The binder covered a surface of the PxKF domain-containing protein from Cohnella zeiphila made up of a strand with exposed backbone, the hydrophobic side chains beside it and the adjoining loops.

Target sequence: MEEKIKYAATESVFKQGSTVPVKFRLLDKTGAAITDAKATIMIAEVVNDKVGEEQEAVSTSGAVSGNEFRYDKTEGLYIFNLSTKSLHEGMYQIKIQYASDSTLNAANTEYVNLRLR

The starting design was a 126-residue nanobody (VHH): EVQLQASGGGLVQAGGSLRLSCAASGRTSSSNIYAWFRQAPGKEREFVTAIIGSDGSTSYTDSVKGRFTISRDNAKNTVYLEMNSLKPEDTAVYYCATSTLLIIIGNQYVAPADYWGQGTQVTVSS

Modelled complex:
Amino acid sequence: MEEKIKYAATESVFKQGSTVPVKFRLLDKTGAAITDAKATIMIAEVVNDKVGEEQEAVSTSGAVSGNEFRYDKTEGLYIFNLSTKSLHEGMYQIKIQYASDSTLNAANTEYVNLRLR
Amino acid sequence: EVQLQASGGGLVQAGGSLRLSCAASGRTSSSNIYAWFRQAPGKEREFVTAIIGSDGSTSYTDSVKGRFTISRDNAKNTVYLEMNSLKPEDTAVYYCATSTLLIIIGNQYVAPADYWGQGTQVTVSS
Repeated sequence: MEEKIKYAATESVFKQGSTVPVKFRLLDKTGAAITDAKATIMIAEVVNDKVGEEQEAVSTSGAVSGNEFRYDKTEGLYIFNLSTKSLHEGMYQIKIQYASDSTLNAANTEYVNLRLR
Repeated sequence: EVQLQASGGGLVQAGGSLRLSCAASGRTSSSNIYAWFRQAPGKEREFVTAIIGSDGSTSYTDSVKGRFTISRDNAKNTVYLEMNSLKPEDTAVYYCATSTLLIIIGNQYVAPADYWGQGTQVTVSS
């Protein structure tokens, strides 16, 4: 089975120690919002183009359970406020996984990169 | 599986205009976001613009805002990039891509691309 190649074409750069909001919109085949998905975020350091071990991303919000996104009805987006306080400077890959009944039970995974300086 | 074919590139003088096309085929109904990226020689691929299929929302990188326009013709399963007021800095291979997600990190749009088309060369002469 061929794996899809997934990557962000644009590298985002943030100050180490800052809060980095991560947001996405999830739509079904008709373009309607999917508001009940379970979405989680993992993070791994990338050294010399090799992705290291994944770990659960840490939120700065006390209202978030572990590494799970919250759906914001006002913005229509899933939101996770990523803490970078426990991360050193470097390149990282973020993995977002989401699933709901509307996605036909297929696990869906997206990858994006960020750099902390 | 989605297949994308970009076309419409070419050589144009600075200040000129071009219209790129990206024809989609296959299982296009599962694709919610279409985007254009570009890659200049010796540089990394960069995001240019995206359109969210069902609601028509668009986003543009700052360097093309006001000059480039993305649009979609659902009947033809085709996405267009109208490029006006072209500059030598716009010279690049332009790629179209599609995904189910458009992600925002901080205040920047990131379009992870599940499927990519072959690129089309745009060359802007001074």

Residues are numbered sequentially along each chain, not by an antibody scheme. All structures and binding outcomes were computed, and none was measured.

At the start, binder CDR3 residues I104 and G106 formed backbone hydrogen bonds with target K23 and P21. Binder L101, I103, I105 and V110 covered a patch that included target F14, F24, I96, Y98 and V112, and D55 in CDR2 formed a salt bridge with target R25. Each trial applied one or more swaps to the template, the best design so far, and was compared with it.

In trial 1, the D114W variant was examined, and the result was a loss of predicted binding. The swap removed a CDR3 negative charge near target E110, but the variant could not be placed with confidence. The bulky indole may have cost more than any relief from repulsion.

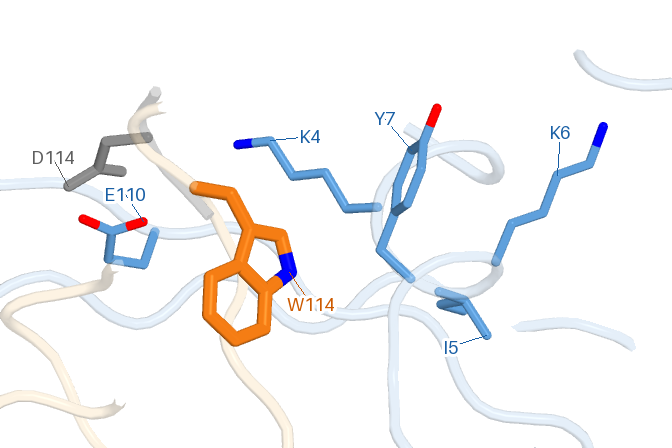
D114W near target K4, I5, Y7 and E110, with the old side chain in gray, the new one in orange and target residues in blue. Throughout, dashed lines are the polar contacts of just the one model drawn; only those that persist from model to model count as bonds in the text.

Trial 2 tried S99K+I105T, and modelled binding dropped sharply. In CDR3, S99 had only grazed target E110, whereas I105 had rested on target F14 and V112. No reliable complex emerged. Polar threonine probably suited that hydrophobic patch poorly, although the lysine may also have contributed.

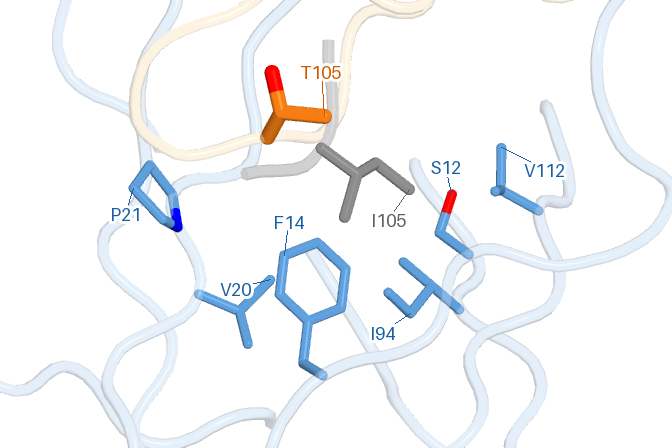
I105T with target F14, V20 and V112.

For the N32Y variant of trial 3, the predicted strength of binding persisted. In CDR1, N32 had lain against target L27, while tyrosine reached target G31 and hydrogen-bonded to the K29 backbone. The binder shifted, gaining contacts with target L27 and I5 but losing one with Y98. These changes apparently balanced, and the swap was not kept.

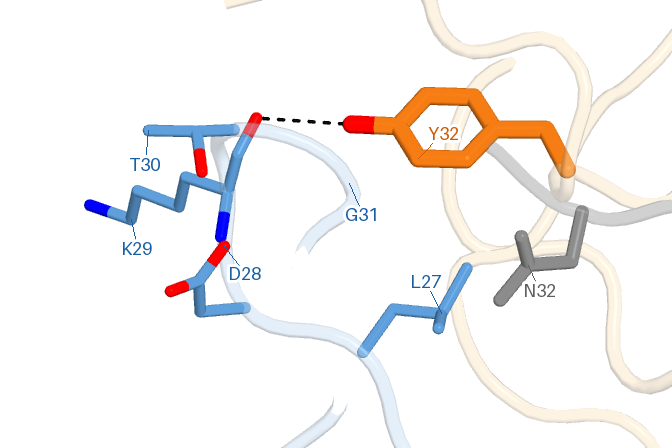
N32Y with target L27, K29 and G31, the old binder overlaid on the new pose.

In trial 4, L101H undermined the computed interaction. The CDR3 leucine had nestled against target F24, Y98 and E110, and with histidine the binding geometry became uncertain. A rigid, polar ring was probably a poor substitute for aliphatic carbon beside the two aromatic residues.

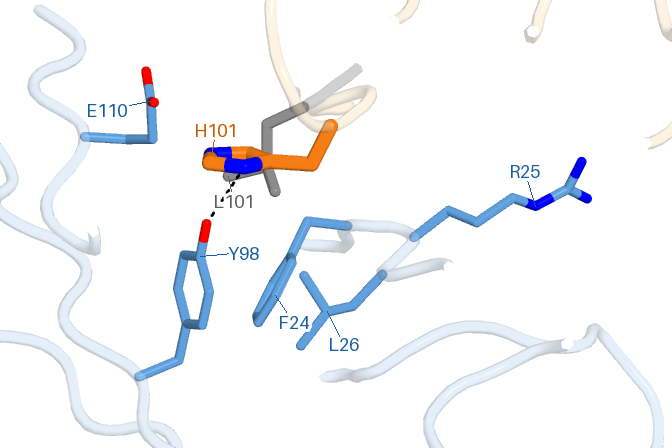
L101H with target F24, Y98 and E110.

In trial 5, L101V+Q108N left predicted binding essentially unchanged. The shorter valine retained target E110 but lost F24 and Y98. Binder N108 kept the glutamine's hydrogen bond to target S12 and added others to T10 and the E11 backbone. The pose shifted, pairing binder D114 with target K4 and binder W116 with target I5. The new contacts may have offset the lost packing, and neither swap was retained.

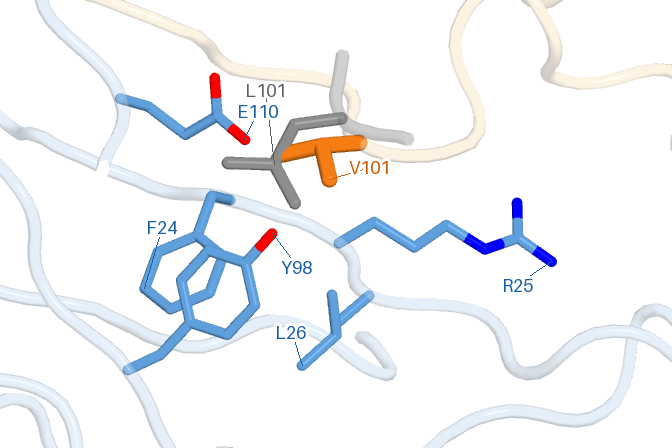
L101V with target F24, Y98 and E110.

Trial 6 examined A111G and found predicted parity with the template. The CDR3 alanine had scarcely reached target Y7, whereas glycine made a backbone hydrogen bond with it. Packing on target Y7 and I5 increased and binder D114 no longer lay near target E110, but binder L101 lost target Y98. The template stayed as it was.

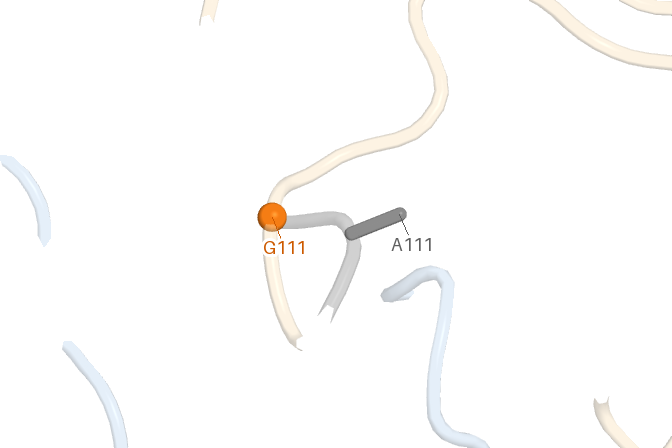
A111G, with no target residue close enough to be drawn.

Trial 7 tried I103H+I105F, and computed binding fell steeply. Binder I103 had contacted target I96 and V112, and binder I105 had contacted target F14 and V112. The variant had no dependable docking arrangement. Burying a polar histidine, fitting a larger phenylalanine, or both could have disrupted this packing.

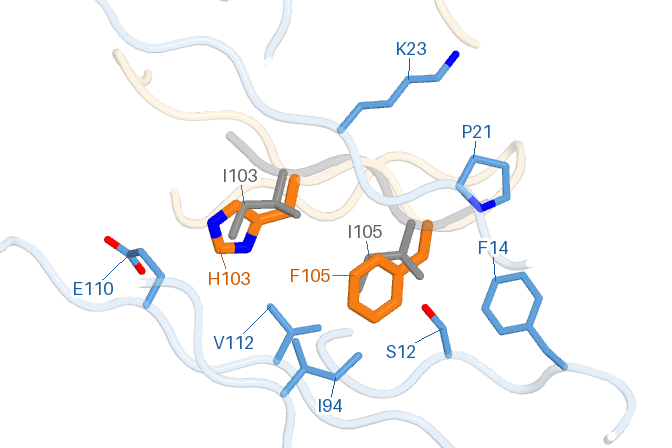
I103H+I105F with target F14, E110 and V112.

For N32S+L101P in trial 8, the expected strength of binding shrank. Binder N32 had touched target L27, and binder L101 had met target F24, Y98 and E110, but their replacements could not be located reliably. Proline lacks an amide hydrogen and may have distorted the CDR3 stretch running along the target strand, although its effect was not separated from the serine's.

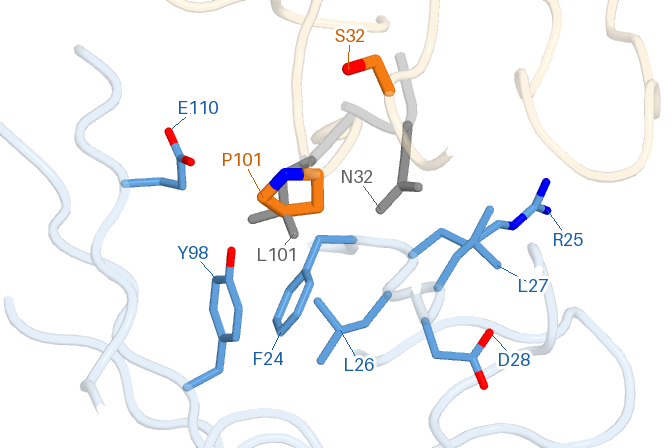
N32S+L101P with target F24, L27, Y98 and E110.

In trial 9, the modelled interaction was severely undermined by L102R+G106A. Binder L102 had brushed target K23, F24 and R25, and binder G106 had bonded to the backbone of target P21. No convincing pose remained. Arginine may have been repelled by the target's basic residues, or even a methyl group may have been too much at the glycine position.

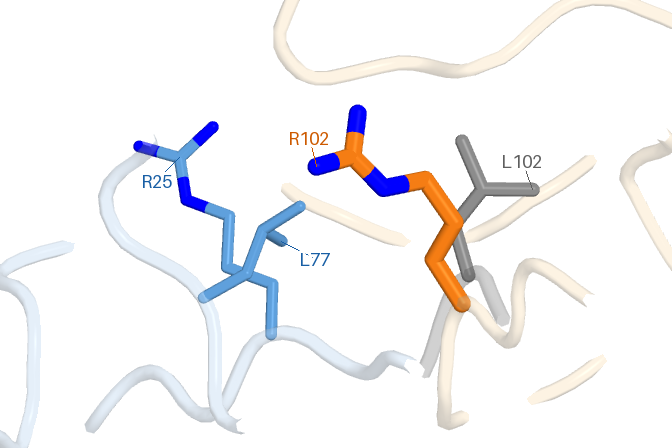
L102R with target R25 and L77.

In trial 10, Q108H+A111F greatly strengthened predicted binding. Binder H108 exchanged the glutamine's hydrogen bond to target S12 for packing against S12 and F14, while binder F111, like the alanine, only skimmed target Y7. The pose shifted, bringing binder S31, I33 and F37 against target G31, L27 and Y7, respectively, and separating binder D114 from target E110. That separation had brought no net gain in trial 6, so broader packing seemed the likelier explanation. Neither swap could be credited alone, and both entered the template.

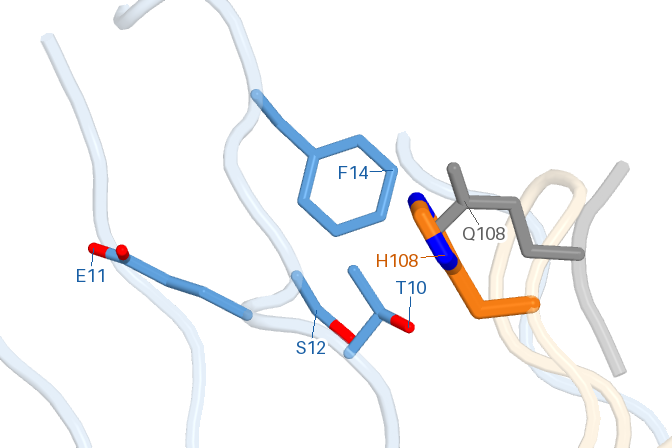
Q108H with target T10, E11, S12 and F14.

Trial 11 examined G106K+V110P, and the result was a large predicted loss relative to the new template. Binder G106 had paired with the backbone of target P21, and binder V110 had leaned on target V112. The variant's placement was unresolved. Lysine may have found no room beside the strand, and proline may have bent CDR3 unfavorably.

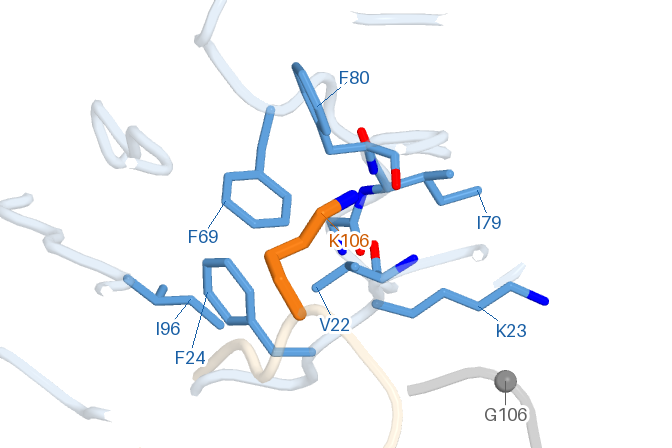
G106K, overlaid on the earlier design's pose, with target V22, K23, F24 and F80.

Trial 12 tried L101R+Y109W, and modelled binding held steady. Binder R101 kept the leucine's contacts with target F24 and Y98, added L26 and formed a salt bridge with E110, as befits an aliphatic stem with a charged tip. Binder W109 lost the tyrosine's marginal contact with target Y7. Elsewhere, packing on target V112 and Y7 was gained, while polar links to R25 and K4 were lost. The pair was not adopted.

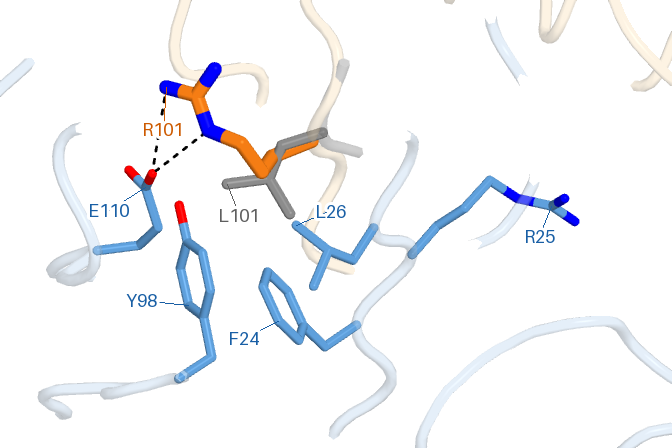
L101R with target F24, L26, Y98 and E110.

For Y109W alone, in trial 13, the predicted strength of binding declined. Tryptophan again found no stable partner, and binder S57 again lost its hydrogen bond to target R25, despite gains at target S12 and V112. Comparison with trial 12 suggested that L101R had compensated for an unfavorable swap.

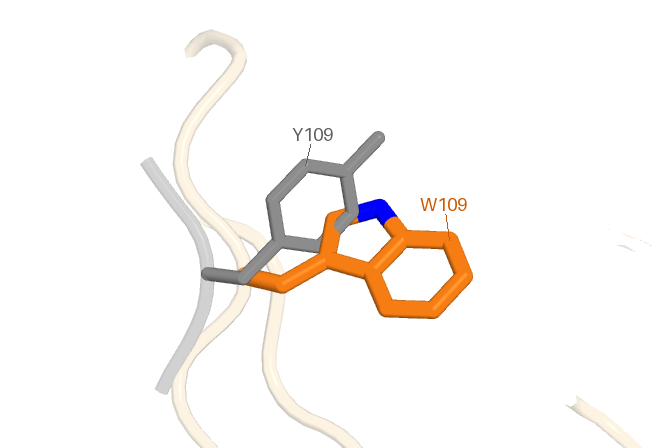
Y109W, with no target residue near enough to be shown.

In trial 14, I33V undermined the computed interaction. The CDR1 isoleucine had pressed against target L27, whereas valine made only glancing contact with R25. Binder S29, S31 and I52 lost contacts with target T30, G31 and R25, respectively, although others formed at R25 and V112. The extra carbon of isoleucine probably helped seat CDR1 on this target loop.

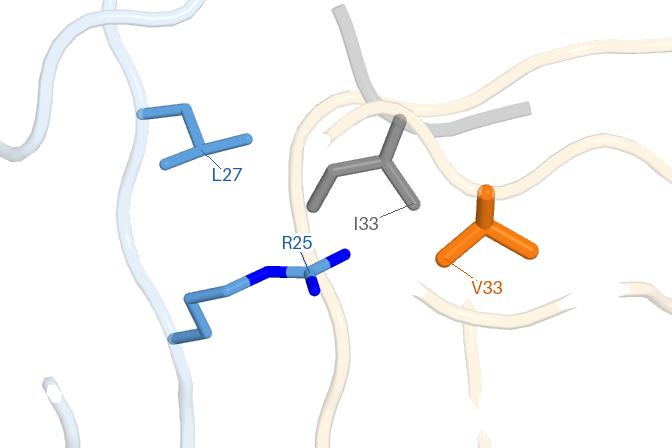
I33V with target R25 and L27.

In trial 15, L102Y+G106F greatly weakened predicted binding. Binder L102 and G106 had made backbone hydrogen bonds with target R25 and P21, and no trustworthy complex was obtained with the aromatic replacements. Crowding at binder position 106 would fit trials 9 and 11 as well, but the glycine was never replaced alone.

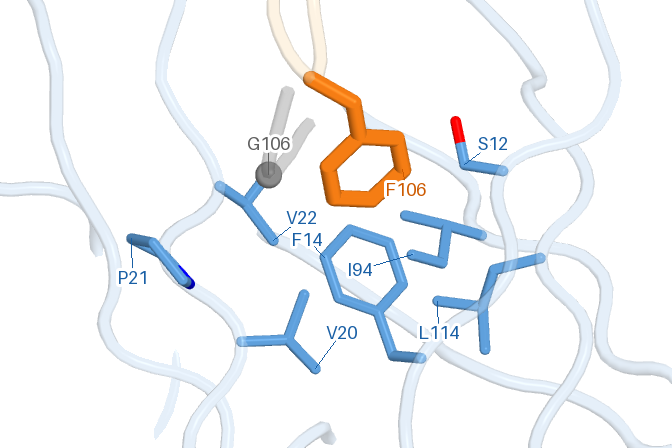
G106F with target F14, V20, P21 and V22.

Trial 16 examined Y34M, and the result was a predicted gain over the template. Neither tyrosine nor methionine at this CDR1 position touched the target consistently. Binder I103 gained packing on target V112 and binder S29 lost its hydrogen bond to target T30, but both changes had also accompanied the loss in trial 14. The contacts therefore did not explain the gain. The swap was kept.

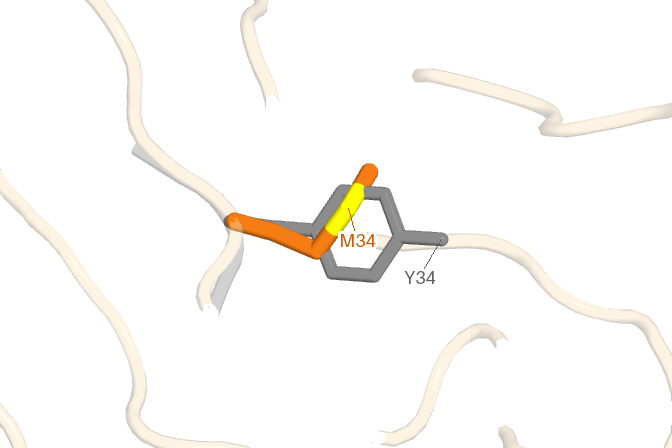
Y34M, with no target residue within drawing range.

The best design overall was Y34M+Q108H+A111F, which had a confidently modelled interface and far better predicted binding than the starting design: EVQLQASGGGLVQAGGSLRLSCAASGRTSSSNIMAWFRQAPGKEREFVTAIIGSDGSTSYTDSVKGRFTISRDNAKNTVYLEMNSLKPEDTAVYYCATSTLLIIIGNHYVFPADYWGQGTQVTVSS

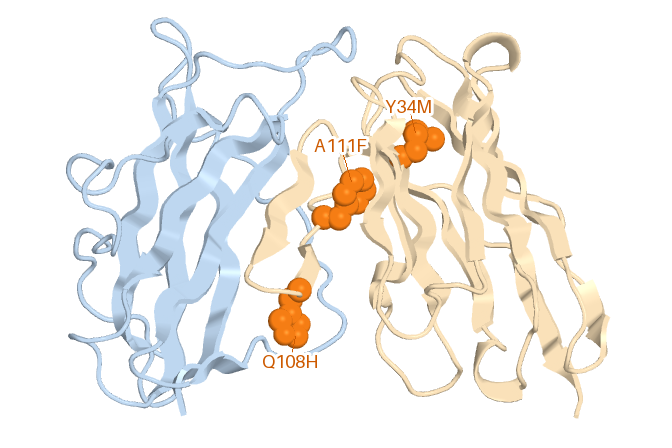
The whole final complex, with the target in pale blue, the binder in pale orange and the side chains changed by Y34M+Q108H+A111F as orange spheres.

The predictions favored a binder whose CDR3 ran along the target's exposed strand, with binder T100, L102, I104 and G106 bonding to the backbone of target L27, R25, K23 and P21. The intervening binder positions suited aliphatic side chains: isoleucines at 103 and 105 for the patch around target F14, I96 and V112, and leucine at 101 for target F24 and Y98. Arginine at 101 was a plausible alternative that also paired with target E110, and valine was tolerated alongside Q108N. Outside CDR3, the favored design held binder I33 against target L27 and binder D55 and S57 against target R25. The predictions also preferred binder H108 and F111 as a pair, and methionine at 34. They disfavored binder histidine at 101, valine at 33 and tryptophan at 109 or 114. On the less direct evidence of paired swaps, they also argued against prolines at binder 101 or 110, polar residues at 103 or 105, and replacing G106.